The target is methionine–tRNA ligase, the enzyme that attaches methionine to its transfer RNA. The chain used here may represent a single domain of the protein.

Target sequence: MPEEASYKDFKKLDIRIGTIKICEKVEGSDKLYRLKVDCGEDELRQILSSLVDYYSAEELVGKVIPVIVNLKPAKIFGEMSYGMLLAAEIDDKCVLLTTDKPIENGAKIT

The binder is a nanobody of 113 residues.

Starting sequence: QVQLQESGGGLVQAGGSLRLSCAASGNTDSIYMMGWYRQAPGKEREFVAAIAWARMIMYADSVKGRFTISRDNAKNTVYLQMNSLKPEDTAVYYCASNDKEYWGQGTQVTVSS

Predicted complex (target, then binder):
């Protein structure tokens, strides 16, 4: 059985709203996009994500999504990733989460 | 630090299958990616497959469609299911963590024709 999490555990994550501005396939990979995401910060945040089988780049640009912005940076397949998108998965489906109503980039998820 | 232990290697006839395992221990909270590399006699070590958080998976072209990488986060273990094995798959297979930060000792896979 999974261990229960405390409210303190949840608060360790810093999750912000961001908008995908740039989406490019990672060279040498048939599964990965390199995303540049506006999370309300001075510079776009680079994030790697395994979405090629589920979304076209055109579908992704402009999407408003929740982003975990305080994960330790990771070097994945030679490129740096500075966060993680949240998606719902069941069977062979992978679906991104978005906002129900407009809200500014950088808005904190509680 | 991180220790990696491979298992599951062996001798198999061409067309056969093997499943490799790599168990991680030590400071496993630091691991965001695990991968498999292989080295045949007289050749450089080459990338085979890797899996990172959020199902980020990559395969070398030579193994796509035949090998499948998967992970059991509860056991800190990564698997490589190798199907339709060919003699050119013969090599020592090494497990590595993150961007080749730590390595296992390797497990021999020999595919006979």
């Amino acid at each position: 059985m999974p261990e229960e999490a405390s409210y303190k555990d949840f608060k360790k994550l810093d999750i912000r709203i961001g908008t995908i501005k740039i989406c490019e396939k990672v060279e040498g990979s048939d599964k990965l996009y390199r995303l540049k995401v506006d999370c309300g910060e001075d510079e776009l945040r680079q994030i790697l994500s395994s979405l090629v089988d589920y979304y076209s780049a055109e579908e992704l640009v402009g999407k408003v999504i929740p982003v975990i912005v305080n994960l330790k940076p990771a070097k994945i397949f030679g490129e740096m990733s500075y966060g993680m998108l949240l998606a719902a998965e069941i069977d062979d489906k992978c679906v991104l989460l978005t906002t129900d109503k407009p809200i500014e980039n950088g808005a904190k998820i509680t | 630090q991180v220790q990696l232990q491979e298992s599951g290697g062996g001798l198999v006839q061409a067309g056969g299958s093997l499943r490799l395992s790599c168990a991680a221990s030590g400071n496993t909270d630091s691991i965001y990616m695990m991968g498999w590399y292989r080295q045949a006699p007289g050749k450089e070590r080459e990338f085979v497959a890797a899996i990172a958080w959020a199902r980020m998976i990559m395969y070398a072209d030579s193994v796509k469609g035949r090998f499948t990488i998967s992970r059991d986060n509860a056991k800190n273990t990564v698997y490589l299911q190798m199907n339709s094995l060919k003699p050119e798959d013969t090599a020592v297979y090494y497990c590595a963590s993150n961007d080749k930060e730590y390595w296992g000792q390797g497990t021999q896979v020999t595919v006979s024709s």

Residues are numbered sequentially along each chain, without an antibody numbering scheme. The site on the target combines strands and loops. Leu48, Leu71, Ile76, Phe77 and Met84 provide hydrophobic surface, while Ser50, Lys75, Glu89 and the Gly28–Leu32 loop offer polar and charged groups.

In the starting design, Tyr32 and Met33 of CDR1 lie against the target's Ala74–Phe77 stretch, and CDR2 contributes packing through Trp53, Met56 and Met58. Salt bridges join binder Arg55, Lys64 and Asp99 to target Glu89, Asp30 and Lys75, respectively. All structures and binding outcomes described here are computed, and none has experimental support.

## Variant 1: I57W/M58A

Predicted affinity after I57W/M58A is greatly reduced, so the starting design remains the running best. Before these CDR2 edits, Ile57 only grazes target Lys31, and Met58 rests against Ser29 and Phe77. The variant cannot be placed reliably on the target, so its contacts offer no explanation.

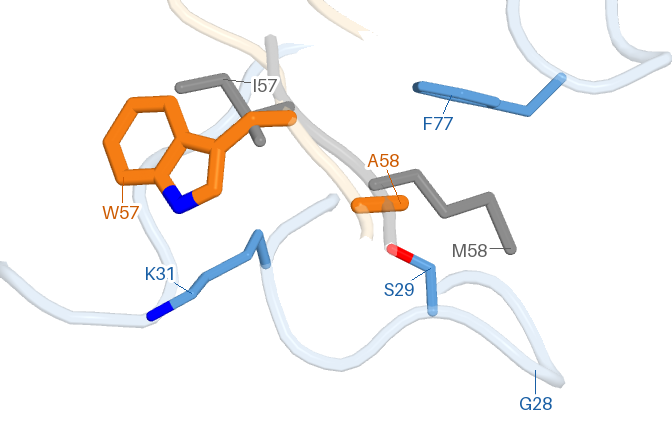
M58A and I57W beside target Gly28, Ser29, Lys31 and Phe77, with old side chains in gray, new ones in orange and target residues in blue. Throughout, dashed lines are the polar contacts of just the one model drawn; the discussion ignores those that don't recur across predictions.

## Variant 2: I51M/W53Y

Binding after I51M/W53Y is predicted to be stronger, and both edits are carried forward. Position 51 makes no lasting target contact in either form. At position 53, tryptophan lies against target Leu71, Ala74 and Met84, whereas tyrosine meets Ile76 and Met84. The smaller ring may fit this surface better, although an indirect effect of Met51 cannot be excluded.

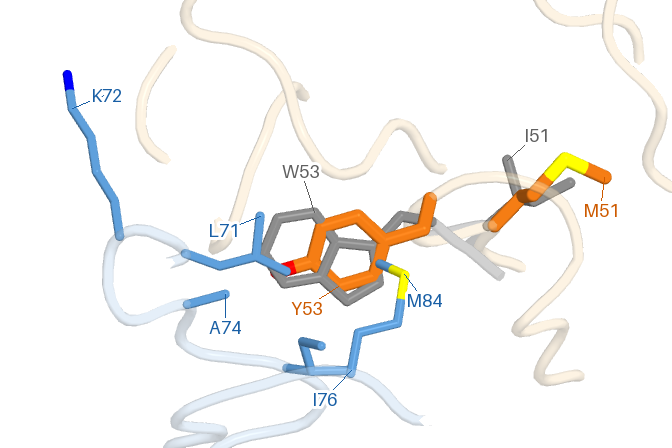
W53Y and I51M with target Leu71, Lys72, Ala74, Ile76 and Met84.

## Variant 3: Y32T/M33S/M58A

Benchmarked against the running best, Y32T/M33S/M58A ranks higher for predicted binding, and all three edits are kept. The binder shifts on the target. Where Tyr32 hydrogen-bonds to the backbone of target Lys75, Thr32 bonds to that of Pro73, and Ser33 takes over the Lys75 backbone in place of methionine's packing on Ile76. Ala58 still touches Phe77, while binder Asp29 and Tyr53 gain hydrogen bonds to target Lys72.

Small hydroxyl side chains plausibly let CDR1 settle along the target backbone, but no edit is isolated. The presence of M58A here also suggests that Trp57 is the difficulty in variant 1, though the backgrounds differ.

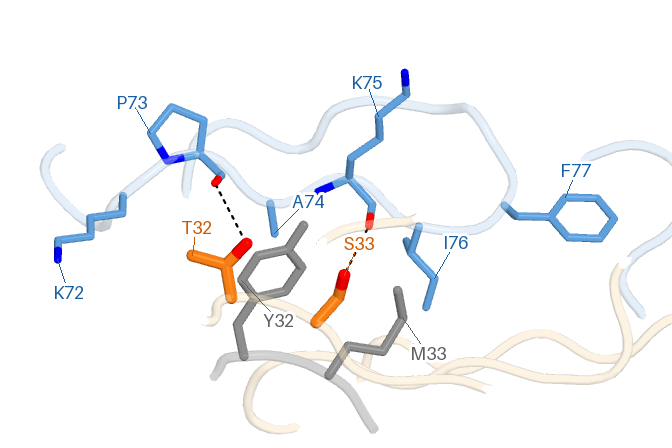
Y32T and M33S along the target stretch from Lys72 to Phe77.

## Variant 4: T32I/Y59F/D99Q

Following T32I/Y59F/D99Q, the nanobody is expected to bind less tightly, and the edits are dropped. Isoleucine is branched like threonine but lacks its hydroxyl, and the bond to target Pro73 disappears, along with those from binder Asp29 and Ser33. Phe59 and Gln99 retain contact with target Lys31 and Lys75, respectively. The lost CDR1 bonds and the lost charge at 99 may both contribute.

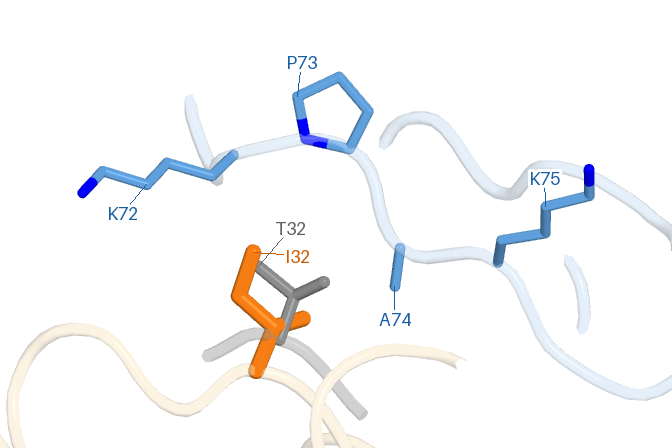
T32I beside target Lys72, Pro73, Ala74 and Lys75.

## Variant 5: Y53N/R55W/D99H

The Y53N/R55W/D99H combination is predicted to be strongly affinity-reducing. Trp55 lies against target Glu89 and Cys94 but lacks arginine's salt bridge to Glu89 and hydrogen bond to the Leu85 backbone. Asn53 touches Met84 while giving up Leu71, Lys72 and Ala74, and His99 rests on Lys75 and Gly78. The new packing apparently cannot repay these losses.

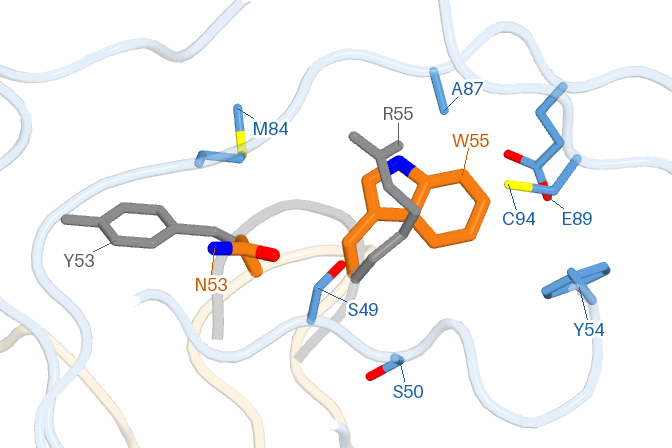
R55W and Y53N among target residues including Ser50, Met84, Ala87, Glu89 and Cys94.

## Variant 6: I57L

Computed affinity after I57L is essentially unchanged, and Ile57 stays. Both residues hydrogen-bond to target Ser50 through their own backbone, which probably explains why a similar side chain is tolerated. An added contact between binder Ala58 and target Ile76 brings no clear benefit.

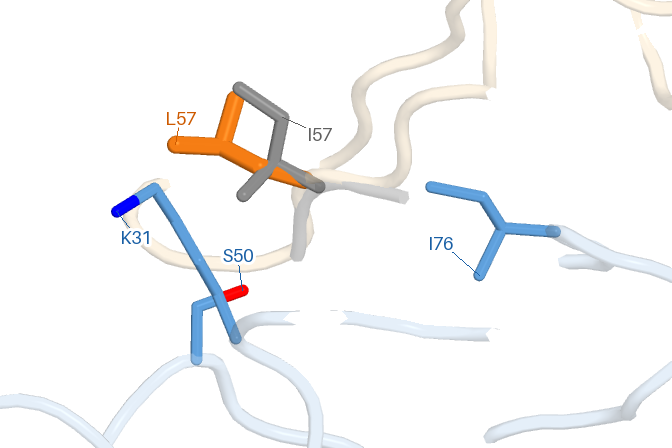
I57L with target Lys31, Ser50 and Ile76.

## Variant 7: Y53H/Y59F/D99E

Modelled binding after Y53H/Y59F/D99E is about the same, so the running best stands. His53 reproduces tyrosine's packing against target Leu71 and Ala74 and its bond to the Lys72 backbone, consistent with a role for a ring bearing a hydrogen-bond donor. Phe59 still meets Lys31. Glu99 keeps the negative charge and adds bonds to the backbone of target Phe77 and Gly78, without a net gain for the variant.

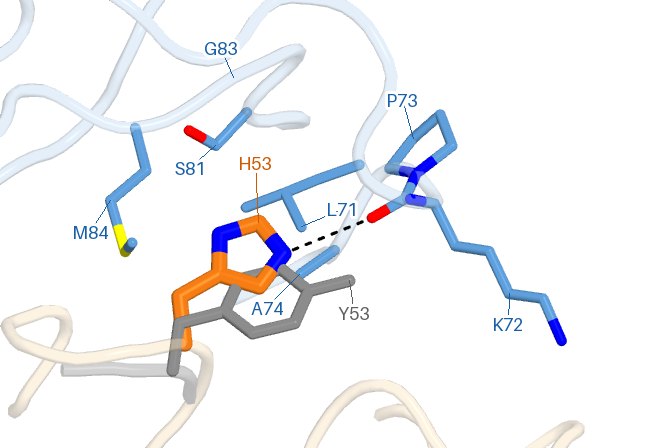
Y53H among target residues including Leu71, Lys72, Ala74 and Met84.

## Variant 8: T32F/D99E

Against the running best, T32F/D99E ranks lower for predicted binding. Phe32 touches only target Ala74, and CDR1 loses its hydrogen bonds to Lys72, Pro73 and Lys75, even as Glu99 engages the backbone from Ile76 to Gly78. Since Glu99 is tolerated in variant 7, the bulky, nonpolar ring at 32 is the likelier cause.

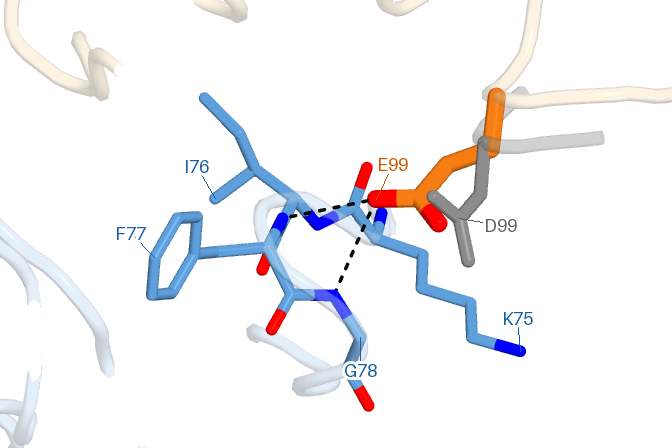
D99E beside target Lys75, Ile76, Phe77 and Gly78.

## Variant 9: Y59R

Following Y59R, the nanobody is expected to bind more tightly, and this variant becomes the running best. Tyr59 simply leans on target Lys31. Arg59 forms a salt bridge with Asp30, and its backbone hydrogen-bonds to Ser29 and Asp30. Nearby, binder Asp61 gains a backbone bond with target Gly28. The charge pairing appears to secure this target loop, outweighing any repulsion from the neighbouring Lys31.

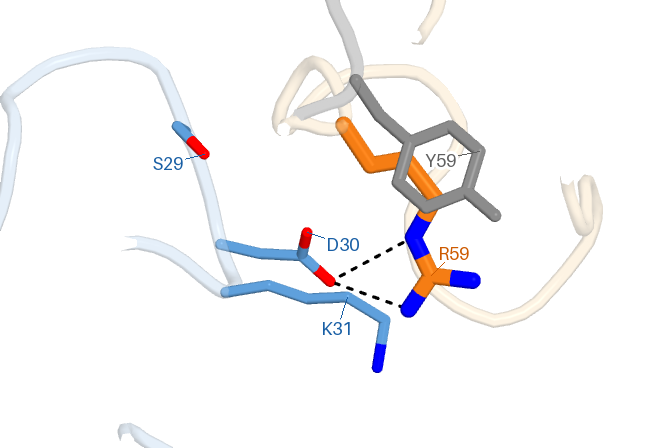
Y59R beside target Ser29, Asp30 and Lys31.

## Variant 10: R55S/M56Q

Predicted affinity after R55S/M56Q is reduced. Ser55 only brushes target Ser50, giving up arginine's links to Ser50, Leu85, Ala87 and Glu89. Met56 sits against target Leu48, Ile76 and Ser81, whereas the polar Gln56 makes only glancing contact there. Either the missing salt bridge or the looser hydrophobic packing could underlie the decline.

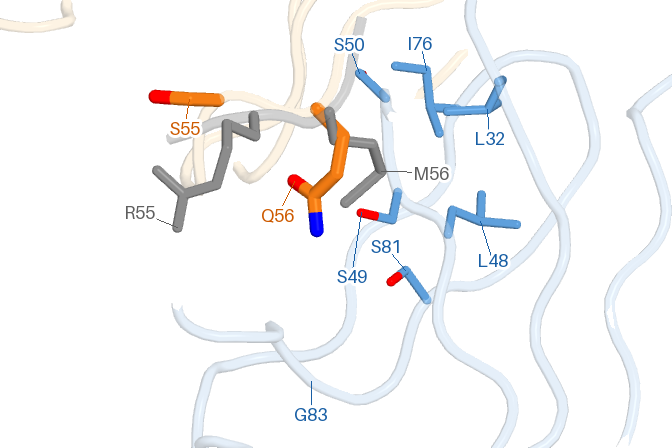
M56Q and R55S among target residues including Leu48, Ser50, Ile76 and Ser81.

## Variant 11: I57V/R59Y/D99P

Binding after I57V/R59Y/D99P is computed to be weaker. Restoring Tyr59 removes the salt bridge to target Asp30, and binder Asp61 releases the same loop. Val57 keeps its backbone bond to Ser50 but leaves Lys31, and Pro99 exchanges contacts with Lys75 and Gly78 for a faint touch on Pro73. Reversing Y59R may suffice to explain the result, leaving the cost of the other edits uncertain.

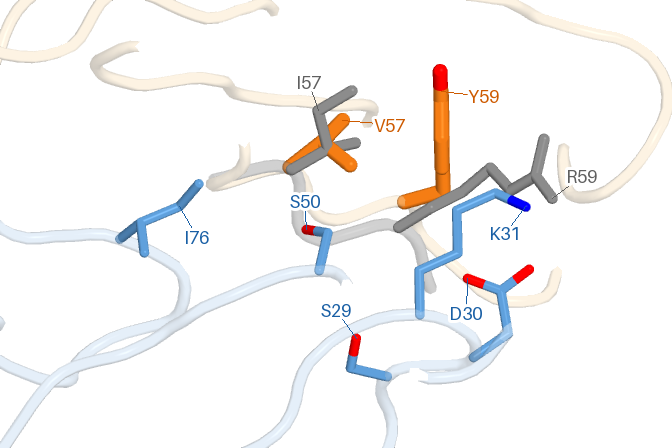
R59Y and I57V with target Ser29, Asp30, Lys31, Ser50 and Ile76.

## Variant 12: T32Y/R59Y

Compared with the running best, T32Y/R59Y ranks lower for modelled binding. Both edits restore starting residues. Tyr32 lies against target Ala74 and Lys75, but the bond to Pro73 is gone, as is that from binder Ser33 to Lys75. Tyr59 again forfeits Asp30. A salt bridge appears between binder Asp99 and target Lys75, evidently too little to compensate.

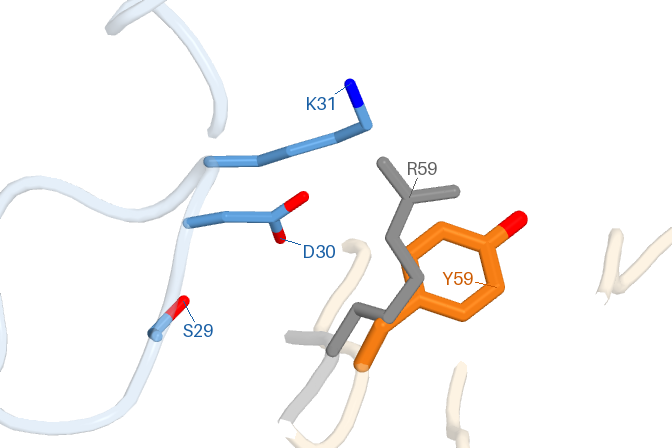
R59Y next to target Ser29, Asp30 and Lys31.

## Variant 13: T32N/R55K

Following T32N/R55K, the nanobody is expected to bind far less tightly. Although both edits look conservative, the pose changes. Lys55 preserves the salt bridge to target Glu89 but loses the hydrogen bonds to Ser50 and Leu85 and the packing on Ala87. Asn32 touches Ala74 without bonding to Pro73. Charge and polarity alone therefore seem insufficient: arginine's broad guanidinium group can serve several partners at once, and threonine places its donor differently from asparagine. The share of each edit is unresolved.

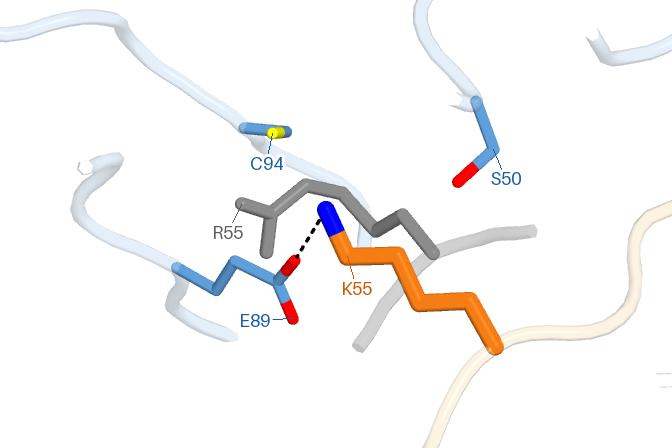
R55K with target Ser50, Glu89 and Cys94, the old binder being superimposed on the new pose.

## Variant 14: D99Q

On its own, D99Q is predicted to be strongly affinity-reducing. The local contacts do not explain this, since both versions of this CDR3 residue touch target Lys75 and bond to the Gly78 backbone. The losses occur elsewhere, in hydrogen bonds from binder Arg59 and Asp61 to the target's Gly28–Asp30 segment. A negative charge near Lys75 may help hold the whole binder in position.

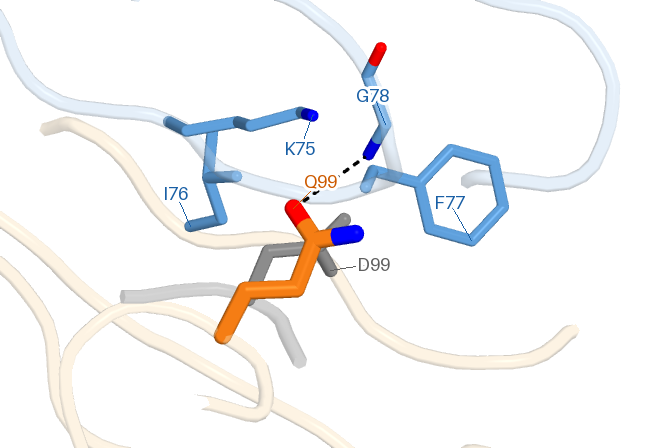
D99Q beside target Lys75, Ile76, Phe77 and Gly78.

## Variant 15: D99W

Computed affinity after D99W is greatly reduced. Trp99 spreads over target Lys75, Phe77 and Gly78 but lacks aspartate's charge and its bond to Gly78. Binder Arg55 also loses Leu85 and Ala87 while gaining Cys94, and Arg59 loses its bond to Ser29. That two such different neutral residues fare poorly supports a role for the charge at 99.

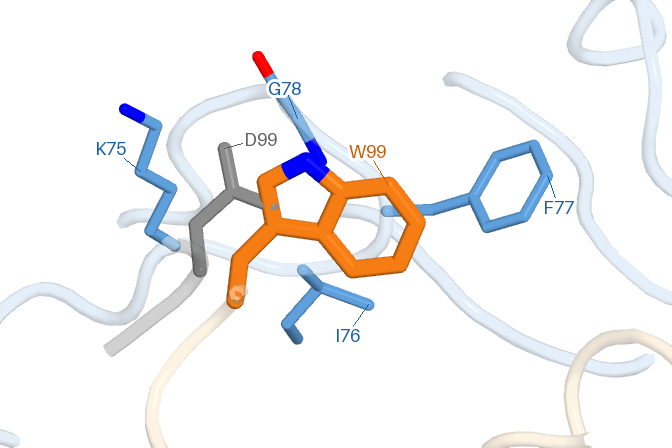
D99W against the target stretch from Lys75 to Gly78.

## Variant 16: A58E/R59Y

Predicted binding after A58E/R59Y is weaker. Glu58 hydrogen-bonds to target Ser29 and the backbone of Asp30 and Lys31, but loses alanine's contact with Ile76. With Arg59 gone, both Glu58 and binder Asp61 sit near the like-charged Asp30, although binder Lys64 now pairs with it. Repulsion may contribute, but cannot be separated from the reversal of Y59R.

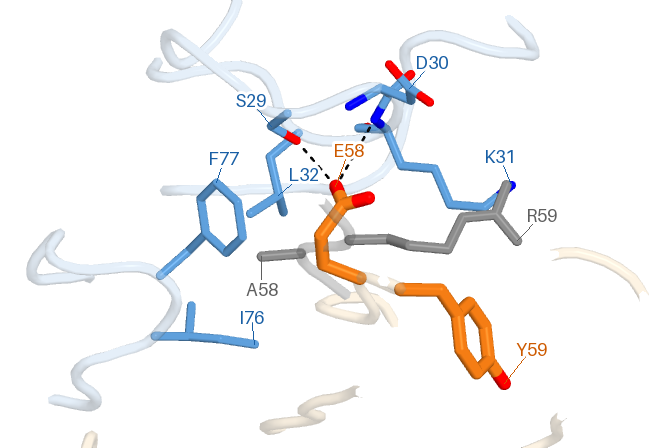
A58E and R59Y with target Ser29 to Leu32, Ile76 and Phe77.

## Variant 17: Y53F/R55P/I57K

Benchmarked against the running best, Y53F/R55P/I57K ranks far lower for predicted binding. Phe53, lacking a hydroxyl to offer the backbone of target Lys72, keeps no stable contact. Pro55 has neither a charge nor a backbone NH, and arginine's network dwindles to a marginal contact with Ser50. Lys57 retains its backbone bond to Ser50 but leaves Lys31. The larger contact losses point to positions 53 and 55.

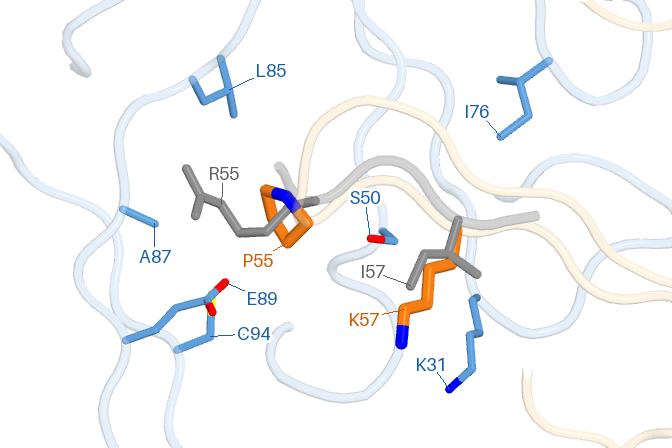
R55P and I57K among target residues including Lys31, Ser50, Leu85 and Glu89.

## Variant 18: R55D/M56H/I57V

Following R55D/M56H/I57V, the nanobody is expected to bind much less tightly. Asp55 puts a negative charge beside target Glu89 in place of the salt bridge. His56 bonds to the Leu48 backbone and touches Met84 but leaves Ile76 and Ser81, while Val57 preserves isoleucine's contacts. The charge reversal is the most plausible cause, though it is not tested alone.

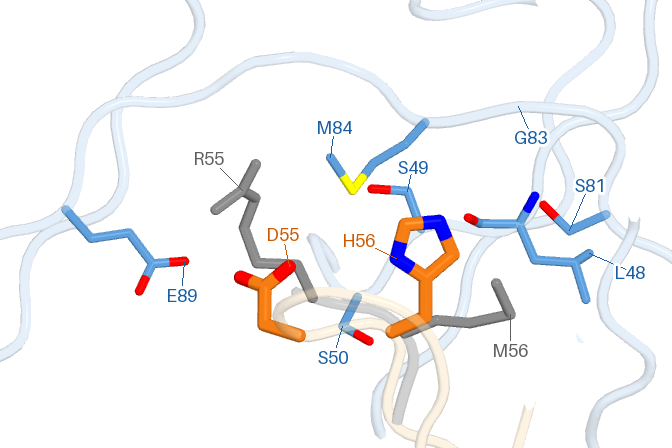
R55D and M56H among target residues including Leu48, Ser50, Met84 and Glu89.

## The final design and what the predictions favor

The best design overall is variant 9, which carries Y32T/M33S/I51M/W53Y/M58A/Y59R. Its predicted binding is far stronger than that of the starting design, and its interface is modelled with confidence.

Final sequence: QVQLQESGGGLVQAGGSLRLSCAASGNTDSITSMGWYRQAPGKEREFVAAMAYARMIARADSVKGRFTISRDNAKNTVYLQMNSLKPEDTAVYYCASNDKEYWGQGTQVTVSS

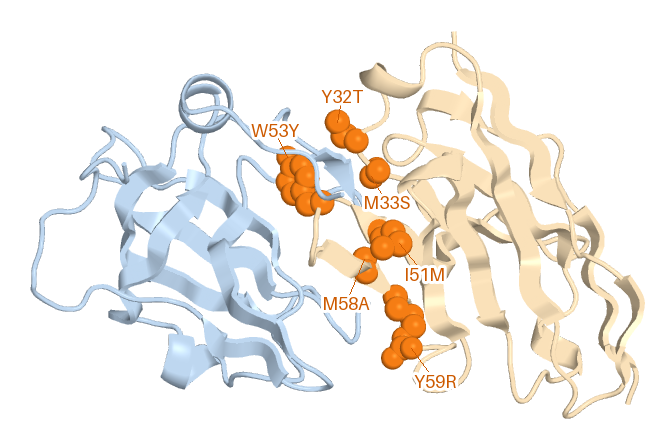
The final complex, with the target in pale blue, the binder in pale orange and side chains that differ from the start as orange spheres.

The predictions favor a binder that matches the target's separate charges and hydrogen-bonds to its exposed backbone. Single edits give the clearest support to arginine at binder position 59, facing target Asp30, and aspartate at 99, near target Lys75. Glutamate appears tolerable at 99, whereas glutamine and tryptophan are strongly disfavored. Arginine is also favored at 55, where it links target Ser50, Leu85 and Glu89. Every variant replacing it ranks lower, even with lysine, although each carries other edits.

Along the target's Lys72–Lys75 backbone, evidence from combined edits favors small hydroxyl residues, Thr32 and Ser33, together with a hydrogen-bonding ring at 53, either tyrosine or possibly histidine. Nonpolar Met56 and Ala58 cover target Leu48, Ile76 and Phe77, assisted by binder Phe47 and Ala50, and position 57 accepts isoleucine or leucine. The predictions argue against bulk at 32 and probably 57, against polar replacements for Met56, and above all against giving up the matched charges, even for side chains that add packing.